The target is ribosomal RNA small subunit methyltransferase D from Cellvibrionales, an enzyme that methylates ribosomal RNA. The site, approached here by a nanobody, spans a stretch of beta strand and the neighbouring helices and loops.

Target sequence: MKTSNRIRIIGGHWRSRHLRFAPTKSLRPSGDRTRERVFNWLREKIIGAQCIDLFAGSGALAFEALSRGAKSCLAVDNDPQTIGWLRYNSNRLRAQNLTIVESDSCLLVAKPPMQPANIVFLDPPFNTYSITELCQELETQQWLLPEAMIYVESSRTEADLCTPENWMLWRHKITGRVDIRLYRRSGTKP

Starting nanobody: QVQLVESGGGLVQAGGSLRLSCAASGYTGSIKAAGWFRQAPGKEREGVAAMLFILGFTLYADSVKGRFTISRDKGKNTVYLQMDSLKPEDTATYYCAAGTTVSLRDHYDQWGQGTQVTVSS

Residues are numbered sequentially along each chain, not by an antibody scheme. All structures and outcomes here are computed, and none has been tested in the lab. Each variant makes one mutation in the running best, initially the starting nanobody, and is compared with it.

## Variant 1: F57W

F57W, in CDR2, gives a predicted loss. The binder's Phe57 rests on the target's Val101, Ser103 and Leu108. With tryptophan there is no reliable placement of the nanobody, so excess bulk is only a possible cause.

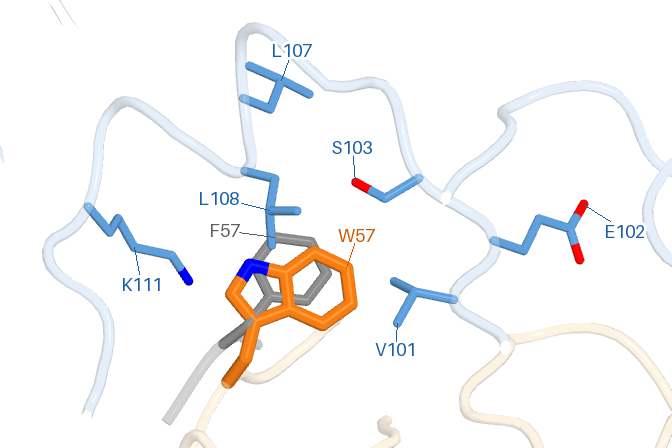
Close-up of F57W near target Val101, Ser103 and Leu108, with the old side chain gray, the new one orange and target residues blue. In every panel, a dashed line is a polar contact in that particular model; only those that persist from model to model count as bonds in the text.

## Variant 2: R105I

With R105I, in CDR3, predicted affinity falls. The arginine lies against the target's Pro80 and forms a salt bridge with its Glu102. Isoleucine cannot pair with that charge, a plausible cost, although its modelled complex is uncertain.

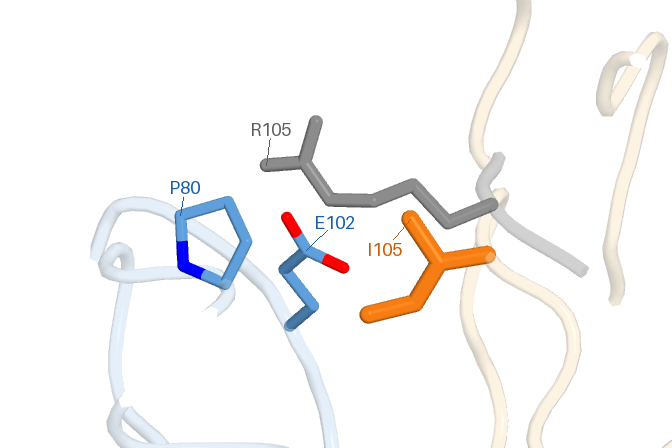
R105I with target Pro80 and Glu102.

## Variant 3: V102F

V102F, in CDR3, comes out far ahead in the prediction and becomes the running best. Both residues hydrogen-bond backbone to backbone with the target's Ile100 and Glu102, and both touch its Val101. Nearby, the binder's Leu52 gains contact with Val101 while Phe57 leaves it. The larger ring may reorganize the packing into a closer fit.

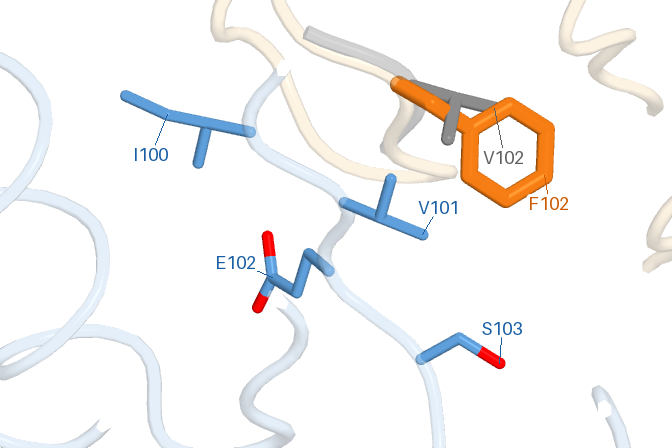
V102F beside the target strand from Ile100 to Ser103.

## Variant 4: T101I

T101I, in CDR3, brings a large predicted loss. Threonine touches the target's Ile100 and Arg87 and hydrogen-bonds to the latter. Isoleucine keeps the packing and adds Ile83, but gives up the bond, and the binder's His107 stops packing against Arg87. Extra hydrophobic contact seems a poor trade for the hydroxyl.

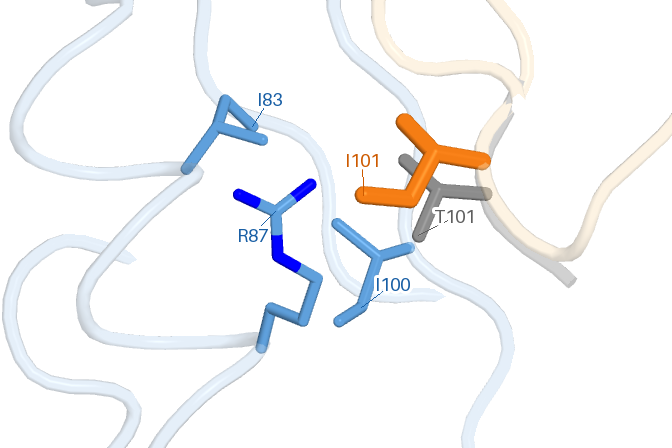
T101I with target Ile83, Arg87 and Ile100.

## Variant 5: H107F

H107F, in CDR3, is expected to be a much weaker binder. In the running best, His107 leans on the target's Ile83 and Arg87, bonds to Arg87 through its backbone and hydrogen-bonds to Glu102. Phenylalanine has no polar side-chain atoms to offer Glu102, which may matter, but its complex is too uncertain to tell.

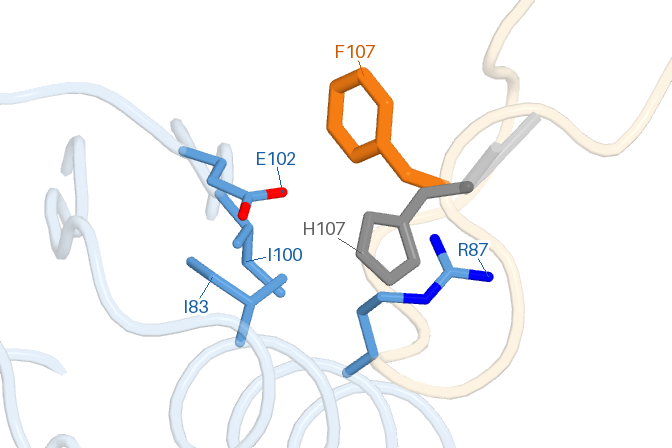
H107F laid onto the earlier design's pose, with target Ile83, Arg87, Ile100 and Glu102.

## Variant 6: F57L

Predicted affinity falls sharply with F57L. The binder's Phe57 now spans the target's Leu107, Leu108 and Lys111, whereas leucine reaches only Leu108. The binder's Leu52 also loses its contact with target Val101. The smaller side chain apparently leaves this patch underfilled.

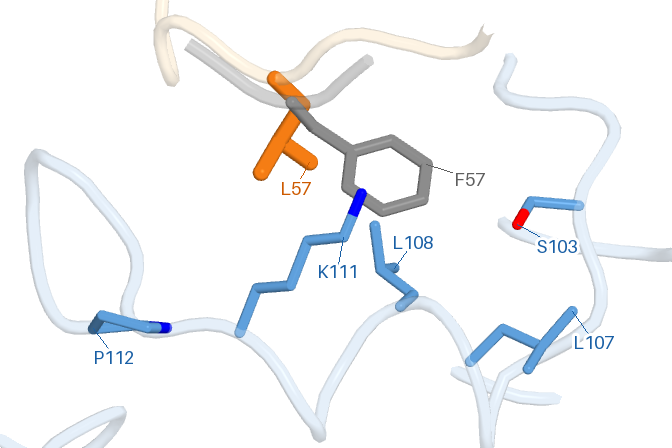
F57L with target Leu107, Leu108, Lys111 and their neighbours.

## Variant 7: I54L

I54L, in CDR2, comes out far behind in the prediction. Ile54 only grazes the target's Leu74, Met114 and Gln115, yet leucine leaves the binding mode unresolved. Such light contacts do not explain the size of the loss.

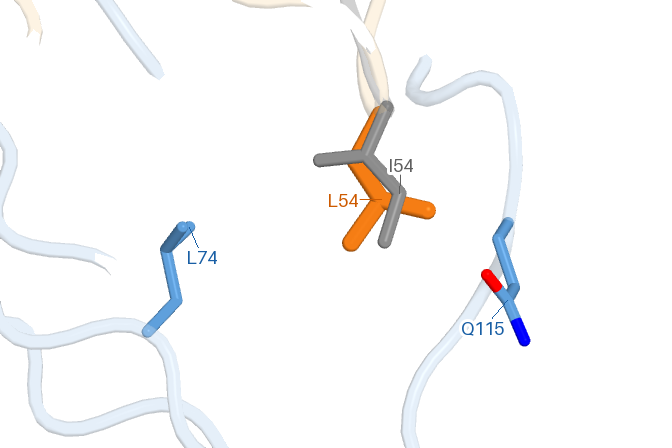
I54L with target Leu74 and Gln115.

## Variant 8: S103A

S103A, in CDR3, is a predicted loss. Alanine still touches the target's Glu102 but cannot keep serine's hydrogen bond to it. The hydroxyl therefore appears to be a useful partner for the glutamate.

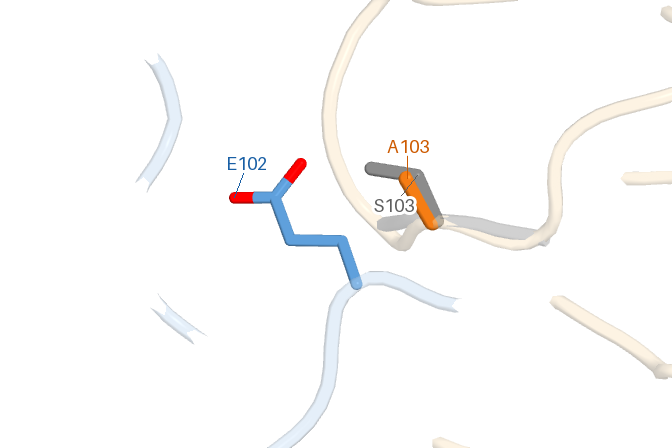
S103A with target Glu102.

## Variant 9: G56S

G56S, in CDR2, leaves predicted affinity about the same and is not carried forward. Glycine and serine both just brush the target's Met114, suggesting room for a small side chain but little for it to do.

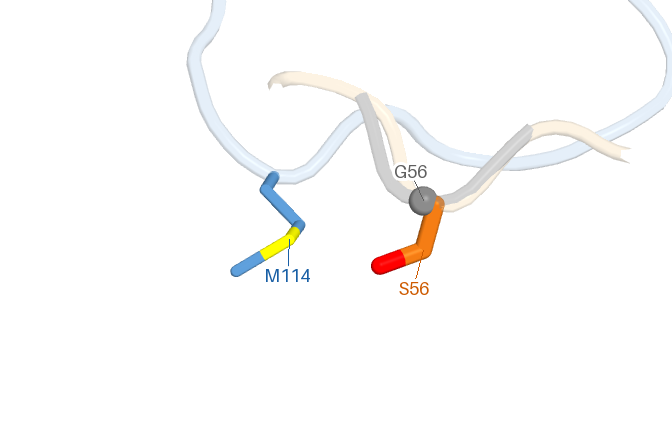
G56S with target Met114.

## Variant 10: L55R

For L55R, in CDR2, the predicted loss is large. Leu55 nestles against the target's Leu74, Pro113 and Trp143. The arginine variant has no dependable model, but a long, charged side chain is probably a poor match for this hydrophobic cluster.

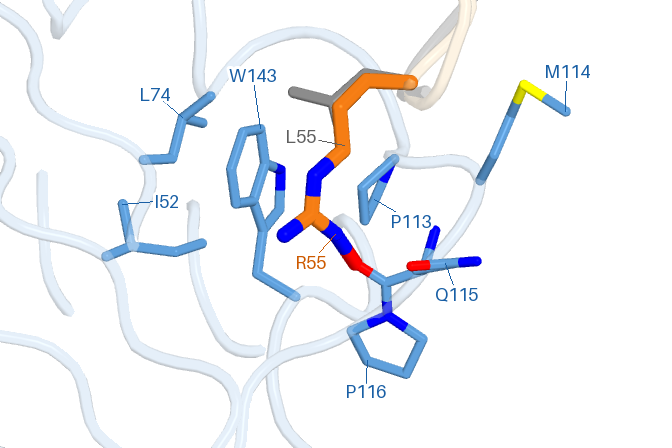
L55R with target Leu74, Pro113, Trp143 and surrounding residues.

## Variant 11: L52I

L52I, in CDR2, is expected to be a weaker binder. Leucine packs against the target's Val101, while isoleucine only skims Val101 and Thr99. The binder's Lys32 also loses its hydrogen bond to the backbone of target Leu98. Moving the side chain's branch point seems to loosen the fit.

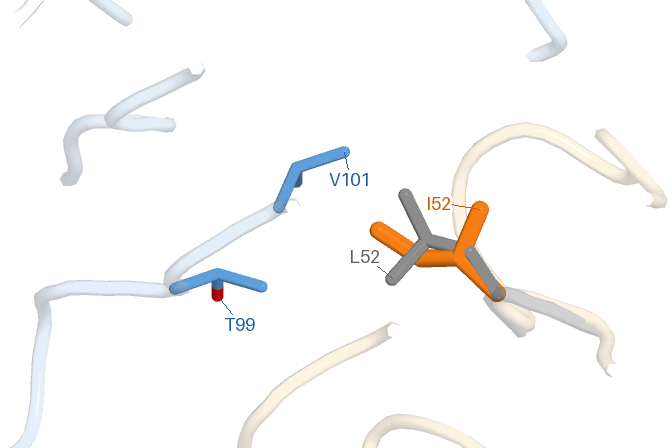
L52I with target Thr99 and Val101.

## Variant 12: H107R

With H107R, predicted affinity rises sharply, making this the running best. Arginine keeps histidine's packing on the target's Ile83 and Arg87 and the backbone bond to Arg87. It turns the hydrogen bond with Glu102 into a salt bridge and adds a bond to the backbone of Pro80. These gains evidently outweigh having a positive charge close to Arg87.

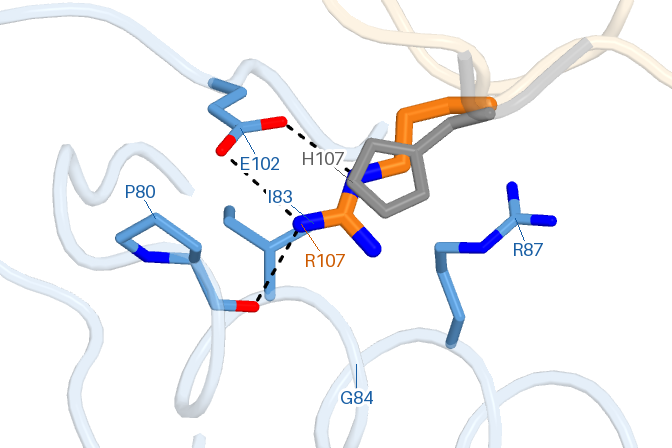
H107R with target Pro80, Ile83, Gly84, Arg87 and Glu102.

## Variant 13: F57D

F57D comes out well behind in the prediction. Aspartate forms a salt bridge with the target's Lys111 and still touches Leu108, but loses the ring's packing on Leu107 and Lys111. As with leucine, reduced coverage looks costly, and the charge pair does not make up for it.

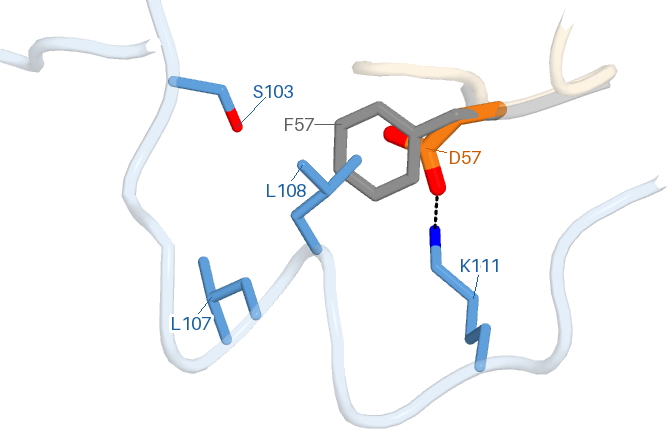
F57D with target Ser103, Leu107, Leu108 and Lys111.

## Variant 14: T101Y

T101Y produces a steep predicted loss. Threonine fits against the target's Arg87 and Ile100, bonding to Arg87, while the tyrosine variant cannot be positioned with confidence. Together with isoleucine, this suggests that the spot needs a small side chain with its hydroxyl near the backbone.

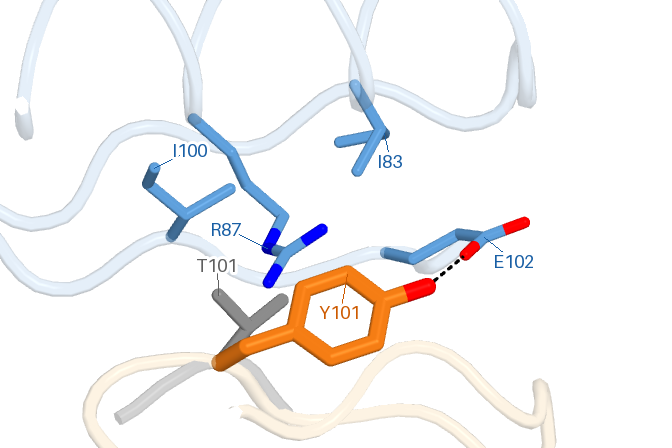
T101Y with target Ile83, Arg87, Ile100 and Glu102.

## Variant 15: F102Y

F102Y is expected to be a far weaker binder. Tyrosine keeps the backbone bonds to the target's Ile100 and Glu102 and the contact with Val101. However, the binder's Lys32 loses its bonds to the target backbone at Gln96 and Leu98, and Phe57 shifts from target Leu107 toward Pro112, Pro113 and Trp143. Accommodating the added hydroxyl may displace the neighbouring loops.

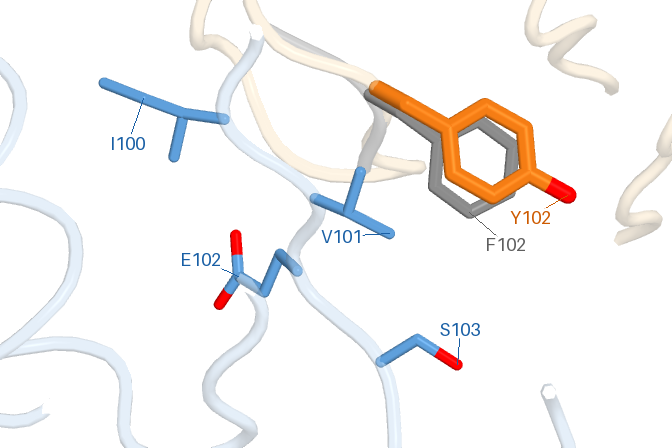
F102Y with target Ile100, Val101, Glu102 and Ser103.

## Variant 16: K32Y

Predicted affinity falls with K32Y, in CDR1. Tyrosine retains the contact with the target's Thr99 but not lysine's hydrogen bonds to the backbone of Gln96 and Leu98. A flexible side chain ending in an amine seems better suited to reaching those carbonyls.

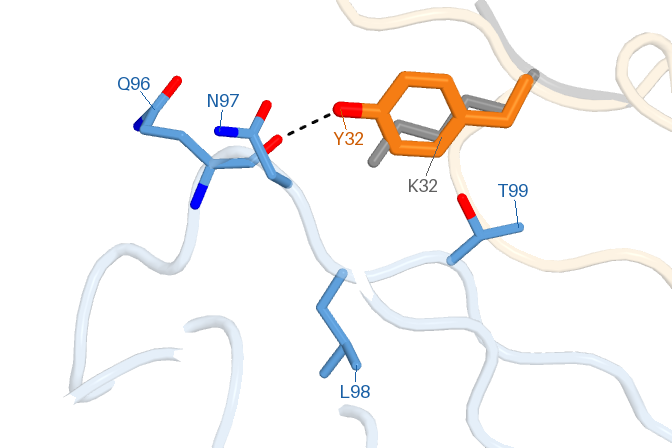
K32Y with the target segment from Gln96 to Thr99.

## Variant 17: S103D

S103D leads to a large predicted loss. The binder's serine hydrogen-bonds to the target's Glu102, so aspartate would put like charges side by side. Repulsion is a likely cause, though the variant yields no trustworthy pose to confirm it.

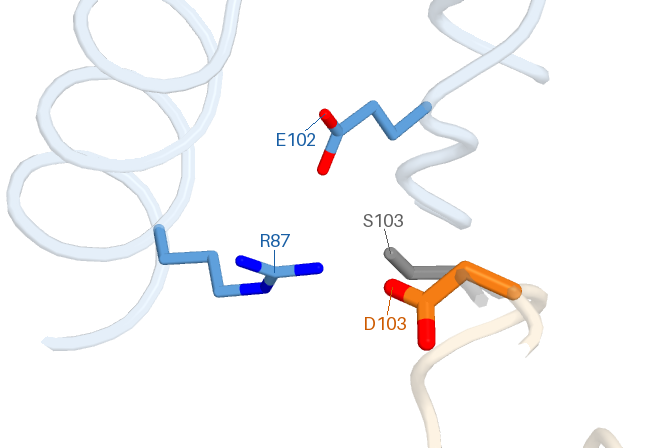
S103D with target Arg87 and Glu102.

## What this target wants

The best design carries V102F and H107R. It comes out far ahead of the start in the prediction, with a confidently modelled interface.

Final nanobody: QVQLVESGGGLVQAGGSLRLSCAASGYTGSIKAAGWFRQAPGKEREGVAAMLFILGFTLYADSVKGRFTISRDKGKNTVYLQMDSLKPEDTATYYCAAGTTFSLRDRYDQWGQGTQVTVSS

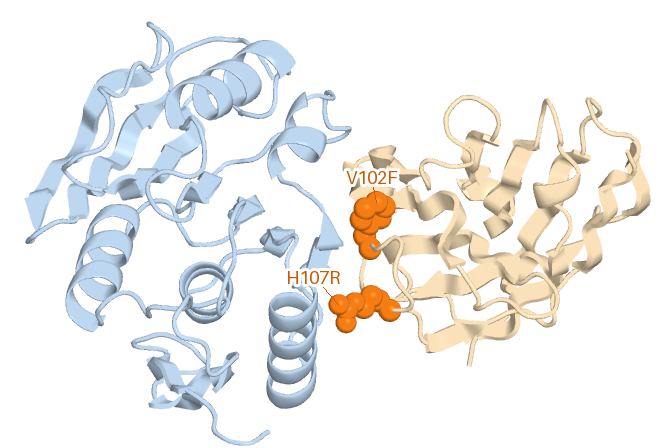
The final complex, with the target pale blue, the binder pale orange and side chains that differ from the start as orange spheres.

The predictions favor a CDR3 that pairs its backbone with the target strand at Ile100 and Glu102, with phenylalanine at binder position 102 against target Val101. They also favor hydrogen-bond donors and positive charge around the target's Glu102, supplied by the binder's Ser103, Arg105 and Arg107. The binder's compact Thr101 bonds to target Arg87, and its Lys32 reaches the target backbone at Gln96 and Leu98.

In CDR2, the preference is for well-fitted hydrophobic side chains: Leu52 on target Val101, Leu55 against target Leu74, Pro113 and Trp143, and Phe57 across target Leu107, Leu108 and Lys111. Isoleucine is favored over leucine at binder position 54, for unclear reasons, while position 56 tolerates serine.

The predictions argue against putting charge on the hydrophobic patches, placing an acid beside the target's Glu102, or trading polar contacts for hydrophobic ones. Even close substitutes, such as tyrosine for the binder's Phe102 or isoleucine for its Leu52, are expected to weaken binding.